# A two-helix minibinder on the N-terminal domain of RsbRD

The starting design is a 66-residue minibinder that lays two helices against a largely helical surface of its target, a bacterial RsbT co-antagonist protein RsbRD N-terminal domain-containing protein.

Target sequence: MDTTTASRLADQLSQMHKPLCKHVSARLLQAYPELTQALRIEENYSPADRLAQVAVERLNELVRTVLLFELPSIADNELSWAAGVLPRSGVTYQHQSTMVRWFFEEARRLNLTPAELELTYELERHFLDAVDQAYHKSHLN

Starting binder sequence: SKEIDELLLKLYFEGHDYIMPLAAKLYDALKKAGASPETIEKAAEALLEKKKAIYKTVDDIVAALE

Structure prediction before any mutation:
Amino acid sequence: MDTTTASRLADQLSQMHKPLCKHVSARLLQAYPELTQALRIEENYSPADRLAQVAVERLNELVRTVLLFELPSIADNELSWAAGVLPRSGVTYQHQSTMVRWFFEEARRLNLTPAELELTYELERHFLDAVDQAYHKSHLN
Amino acid sequence: SKEIDELLLKLYFEGHDYIMPLAAKLYDALKKAGASPETIEKAAEALLEKKKAIYKTVDDIVAALE
Repeated sequence: MDTTTASRLADQLSQMHKPLCKHVSARLLQAYPELTQALRIEENYSPADRLAQVAVERLNELVRTVLLFELPSIADNELSWAAGVLPRSGVTYQHQSTMVRWFFEEARRLNLTPAELELTYELERHFLDAVDQAYHKSHLN
Repeated sequence: SKEIDELLLKLYFEGHDYIMPLAAKLYDALKKAGASPETIEKAAEALLEKKKAIYKTVDDIVAALE
């Protein structure tokens, strides 16, 4: 992972986090309305706003942390823990993998250099592999 | 039960929210201080170990539920 590319991509994700995460969240709720019930938002936020803030914002933070520290294993641990918890609330493998795919799809719509664009594909592959391994391990355990 | 699943979800999100914002602030502070790449790597490893310790409770509950 090139340090300059990773740092610049992390800055882009920080600067654009609100519109990026709102768009991904709205798309997820349109496709999977059951997610509002699964995530059980208890505060004075609308379900759509809460889902955008809770799920997709946390994914954005995780991706930024991986980029800043250049340490993809952070994602492996986080997604392994998620697979032990989220299915109990109705968040399935398909929900998780779709959120990852749509997050990186939206990230690629930012004004990225070719190196940053290539890095998003590499990261997406890593995150999807981590989701798959986490859900496979959870089913076996 | 539904109540246990809700508590696990809350514990999972609270663990994430406790650590991840600190990670970004720690990185920014280390870069501004001119920290070496070795120091930044050690900080990342320490952060990961702290997350593992925080989530031990979650792991224990999940294991008990099978």

All structures and binding effects described here come from computation, not experiment.

On binder helix 1, Y12 nestles among target E78, W81, A82, V85 and L86, while F13 rests on target L39, V54 and R58. Binder D5, E6 and D17 form salt bridges with target R88, R40 and R58, respectively. Helix 2 runs back alongside, placing its A44 against target F69 and its K51, K52 and Y55 against target W81. Mutations always refer to the binder, and each variant is compared with the current lead, initially the starting design.

## Around target W81 and V85

K51I, in helix 2, is predicted to leave binding about the same. The lysine forms a salt bridge with target E78 and lies against W81, whereas isoleucine only grazes target I74 and N77. The ion pair may contribute little overall, or shifts elsewhere, including a new hydrogen bond from binder H16 to the backbone of target R58, may offset its loss. The starting design remains the current lead.

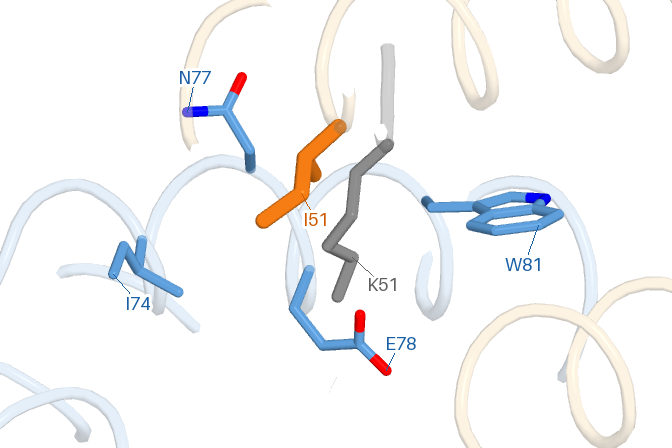
K51I beside target I74, N77, E78 and W81, with the old side chain in gray, the new one in orange and target residues in blue. These views use one predicted model apiece and draw its polar contacts as dashes; a bond that most other predictions lack is treated as absent in the text.

L8Y/E41N is expected to enhance affinity and becomes the current lead. In helix 1, L8 reaches only target V85, while tyrosine also covers W81 and R88. In helix 2, E41 has no stable partner and asparagine just brushes target F69. The broader aromatic surface is a plausible source of the gain, although neither mutation is tested alone.

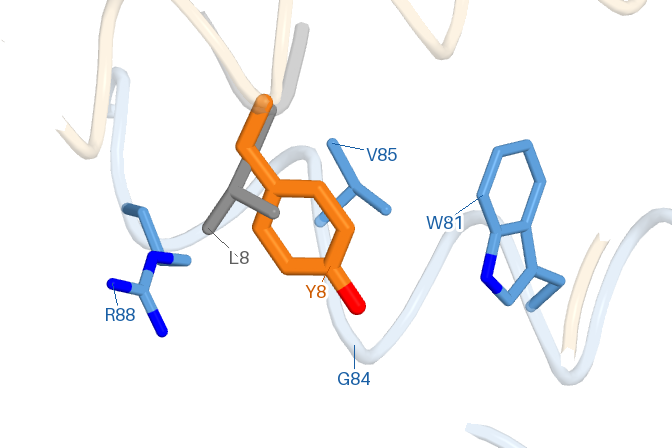
L8Y with target W81, G84, V85 and R88.

Y8K/E45K is expected to be a much weaker binder, and it cannot be placed reliably on the target. Lysine at position 8 would remove the ring and bring a positive charge near target R88, which may repel it. The second mutation reverses a charge at the edge of target L71, and its share of the loss is unknown.

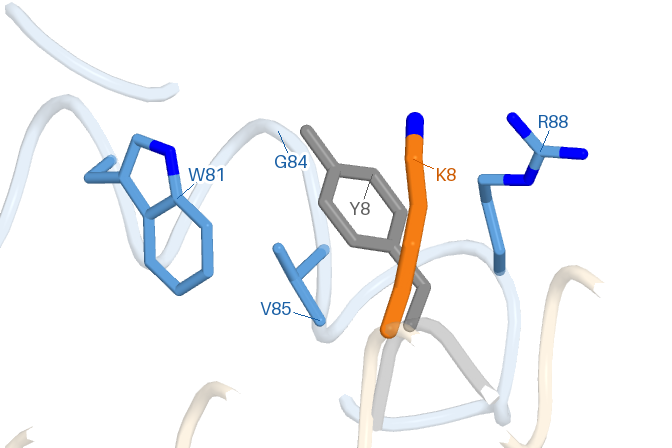
The site of Y8K, with target W81, G84, V85 and R88.

E6L/Y12D is predicted to impair binding severely, leaving no dependable model of the complex. In the current lead, E6 pairs with target R40, and Y12 sits against target W81, A82, V85 and L86. Leucine cannot keep the salt bridge, and aspartate would put a short, charged group in a mostly nonpolar site near target E78. Either change could be costly.

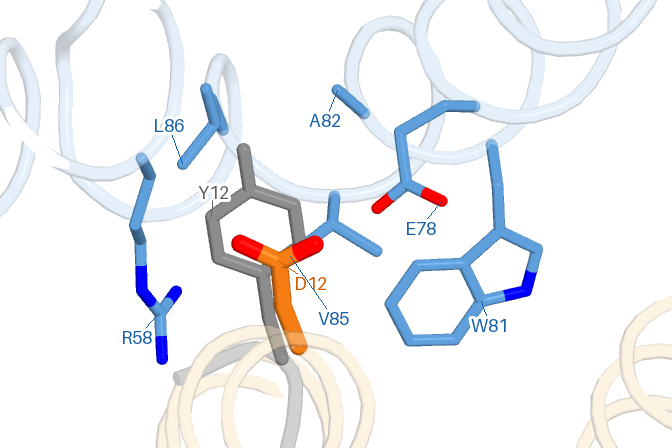
The site of Y12D, among target R58, E78, W81, A82, V85 and L86.

## Along the target surface from E61 to I74

A24F, in helix 1, is predicted to improve binding and is carried forward. Alanine makes no lasting contact here, but phenylalanine reaches target E61, R64 and L68. The ring probably buries both the leucine and the hydrocarbon stems of the charged residues, which can serve as packing surfaces despite their polar tips.

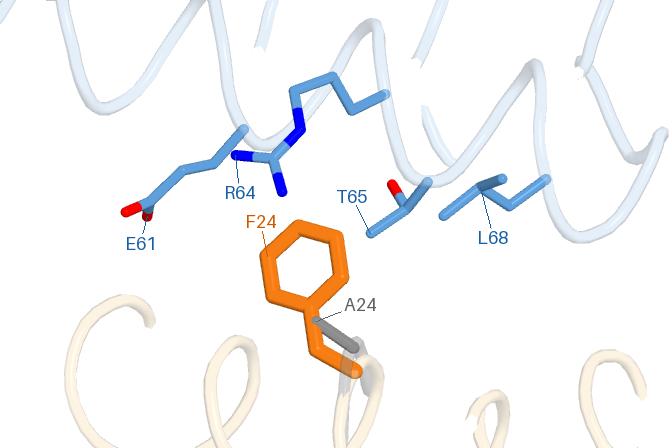
A24F with target E61, R64, T65 and L68.

Y12T/F24Q is expected to reduce affinity sharply, and no trustworthy bound arrangement emerges. Threonine is probably too short to fill the tyrosine's site between target W81 and L86, while glutamine offers target L68 a polar amide in place of a ring. Because both aromatics disappear together, their contributions cannot be separated.

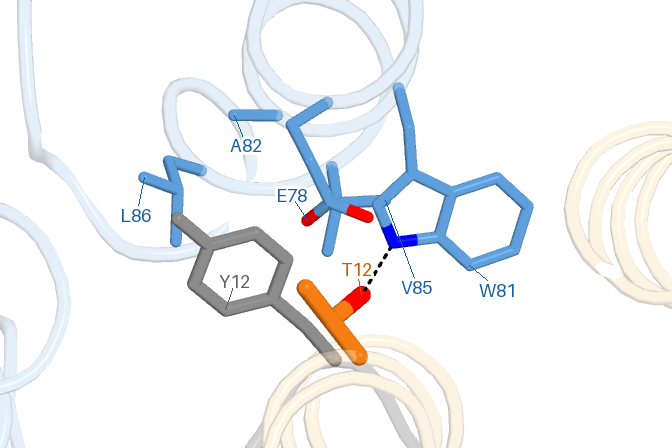
The site of Y12T, with target E78, W81, A82, V85 and L86.

With A44M, in helix 2, the design is expected to be a weaker binder. Methionine keeps alanine's contact with target F69 and adds L71 and I74. Farther along the helix, however, binder L48 leaves target S73 and N77, and binder Y55 loses its hydrogen bond to target E78. The added bulk may prevent the helix from settling closely.

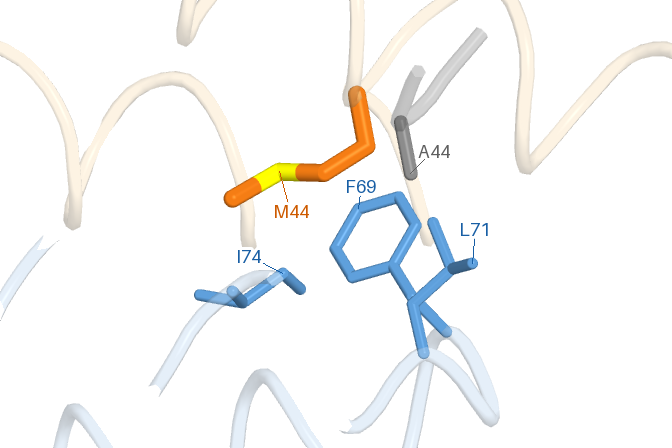
A44M next to target F69, L71 and I74.

Y8M/F24M is predicted to impair binding greatly. Binder M8 still meets target V85 and R88, as tyrosine does in the current lead, but M24 retains only target L68 and gives up E61 and R64. Flexible nonpolar chains seem to be poor substitutes for flat rings at one or both positions.

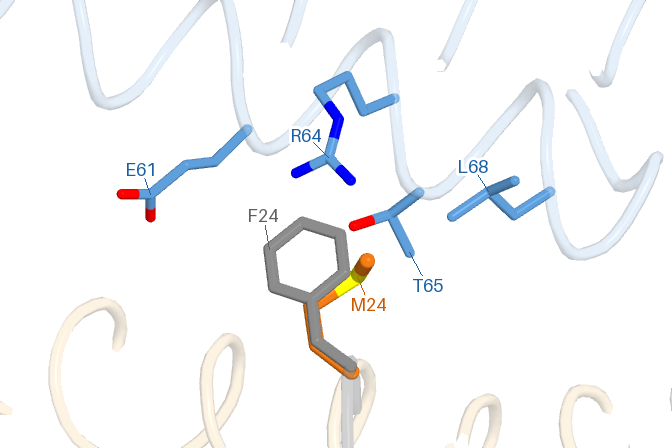
F24M with target E61, R64, T65 and L68.

A23Y is expected to leave affinity essentially unchanged and is not kept. This helix 1 alanine lies at the fringe of target T65 and F69, and tyrosine rests against both as well as I74. The contacts do not explain why the extra packing brings no benefit.

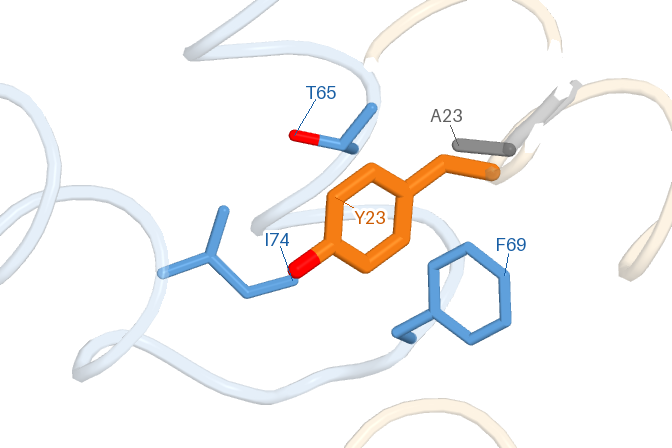
A23Y beside target T65, F69 and I74.

## Facing target N77, W81 and R88

L11F/E66Q is expected to reduce affinity. Binder L11 only skims target W81, and phenylalanine finds no consistent partner. At the binder's C terminus, neutral glutamine gives up the salt bridge between E66 and target R88. That lost attraction is the more visible explanation, though an effect of the larger residue at position 11 cannot be excluded.

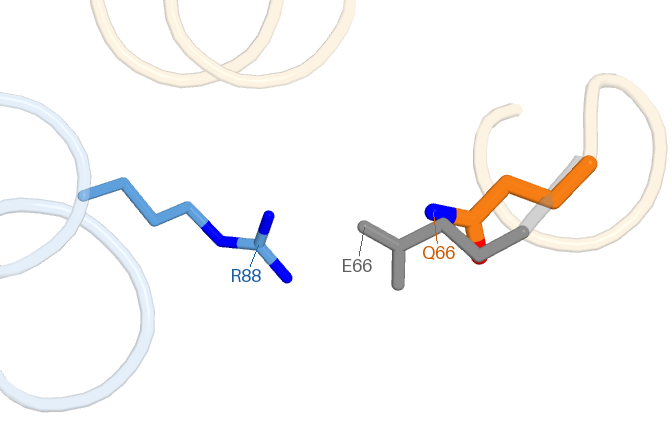
E66Q and target R88.

The Y55Q variant is expected to be a much stronger binder and becomes the current lead. On helix 2, tyrosine presses against target N77, E78 and W81 and hydrogen-bonds to E78. Glutamine stays against W81 but bonds to N77 instead, while binder M20, L47 and K51 gain contacts with target T65, F69 and I74, respectively. A slimmer polar side chain may suit this partly polar site and let both helices seat better.

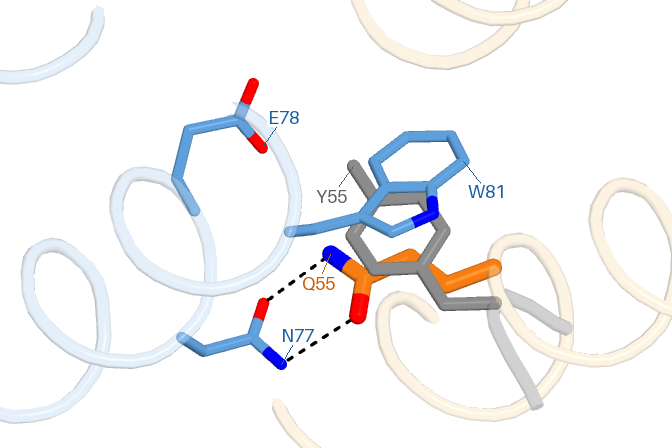
Y55Q with target N77, E78 and W81.

## Target R58 to F69 and the interface margins

M20K, in helix 1, is predicted to impair binding severely. Methionine lies on target L62 and T65, whereas lysine turns to form a salt bridge with target E61, and binder H16 loses its hydrogen bond to that glutamate. The new ion pair apparently cannot repay the lost nonpolar packing and the displaced bond.

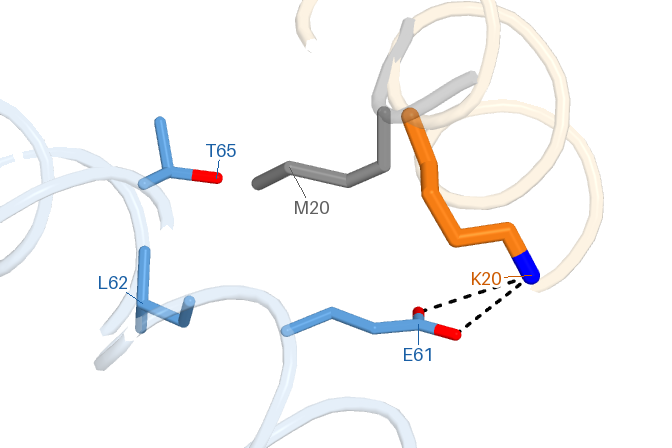
M20K near target E61, L62 and T65.

D17L/E45D is expected to be a weaker binder. Leucine abolishes the salt bridge from binder D17 to target R58 and scarcely reaches the arginine. Shortening binder E45 to aspartate also loosens its contact with target L71, and binder M20 slips off target L62 and T65. Both mutations remove an interaction, so both may contribute.

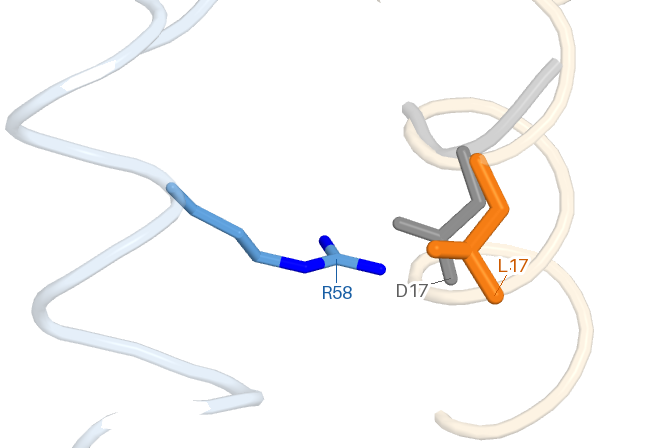
D17L and target R58.

I4L, near the binder's N terminus, is predicted to make little difference to binding and is not adopted. Both isomers make only glancing contact with target R88, consistent with a peripheral position where branching matters little.

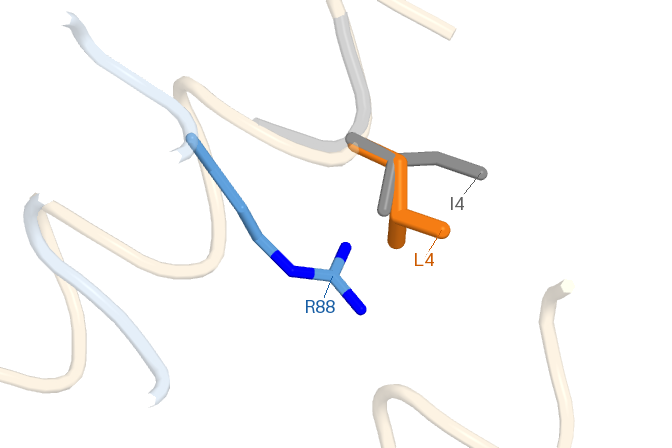
I4L and target R88.

A44I is expected to reduce affinity greatly. In the current lead, alanine fits against target F69 and L71, but isoleucine holds only F69. The disturbance extends to helix 1, where binder Y12 loses the hydrogen bond it now makes to target E78, and F13 and M20 part from target L39 and L62. As with methionine here, the likely problem is a side chain too large for a point of close approach.

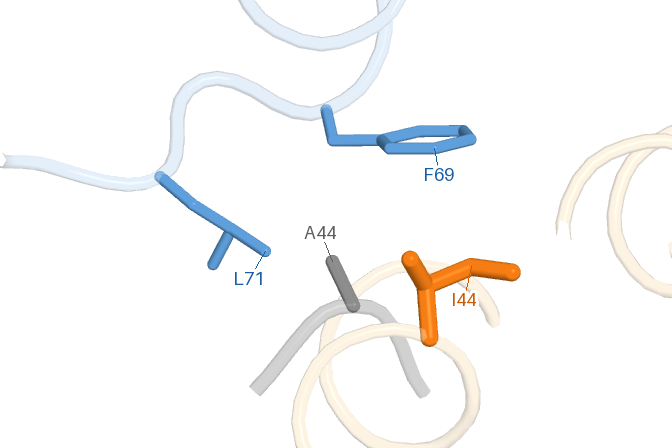
A44I with target F69 and L71, the previous binder superimposed on the new pose.

For Y27I, late in helix 1, predicted binding stays about level, and the current lead is retained. Isoleucine contacts target L68 and F69 just as tyrosine does. This patch appears to accept nonpolar bulk without requiring a ring or a hydroxyl.

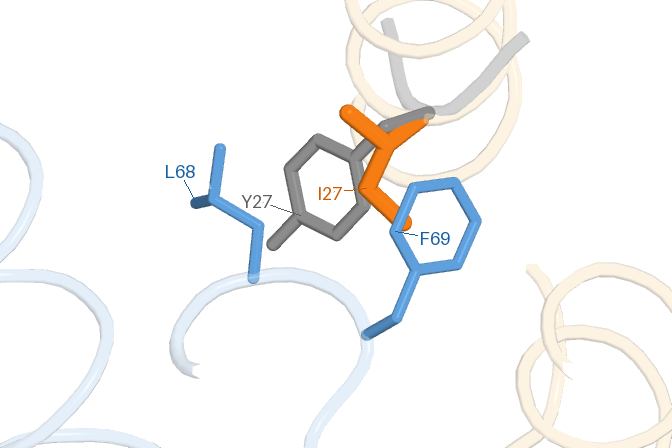
Y27I against target L68 and F69.

Y8L/H16W is predicted to impair binding by a wide margin. Leucine at position 8 keeps target R88 but loses V85. Tryptophan preserves histidine's packing with target R58 and its hydrogen bond to E61, and adds L62 and E78, while binder M20 loses its own contact with L62. The large indole may crowd its neighbor, but removing Y8 could also account for the decline.

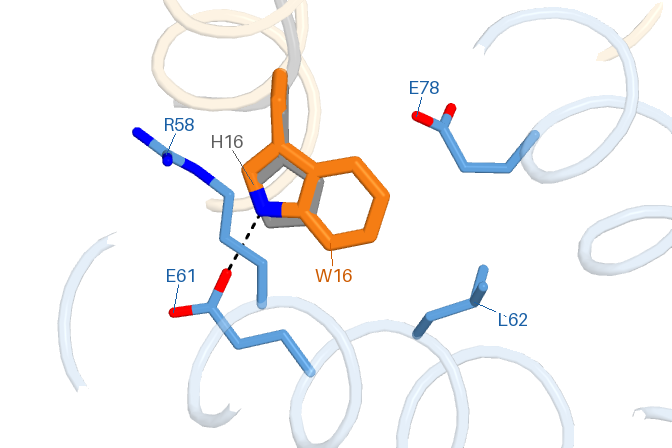
H16W among target R58, E61, L62 and E78.

## The whole interface

The best design of the series carries L8Y/A24F/E41N/Y55Q. It is expected to be a much stronger binder than the starting design, and its interface is modelled with confidence.

Final binder sequence: SKEIDELYLKLYFEGHDYIMPLAFKLYDALKKAGASPETINKAAEALLEKKKAIQKTVDDIVAALE

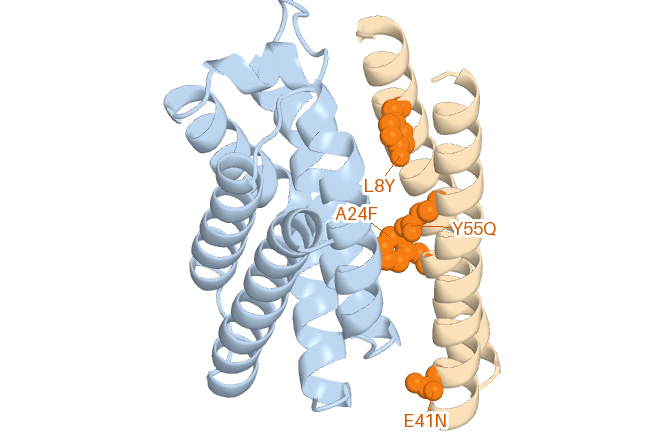
The final complex, with the target in pale blue, the binder in pale orange and side chains that differ from the start as orange spheres.

The predictions favor a row of aromatic side chains on binder helix 1: Y8 over target V85 and R88, Y12 between target E78 and L86, and F24 against target E61, R64 and L68. Only F24 is supported by a single mutation; the case for Y8 and Y12 rests on paired changes. Binder F13 also packs into the interface but is never varied. Between the rings, the favored pattern is nonpolar M20 on target L62 and T65, H16 bonded to target E61, and acidic D17 paired with target R58. Binder position 27 accepts either tyrosine or isoleucine.

On helix 2, the predictions favor a closer fit, with small A44 against target F69 and L71, and Q55 bonding to target N77 while resting on W81. An acidic residue at binder position 66, facing target R88, also appears worth keeping. The changes to avoid are bulk at position 44, lysine at position 20 and, with less certainty about each site, replacement of the rings at 8, 12 and 24 or of the acids that meet the target's arginines. Added contacts alone are a poor guide on this surface, since a side chain that gains partners can cost its neighbors theirs.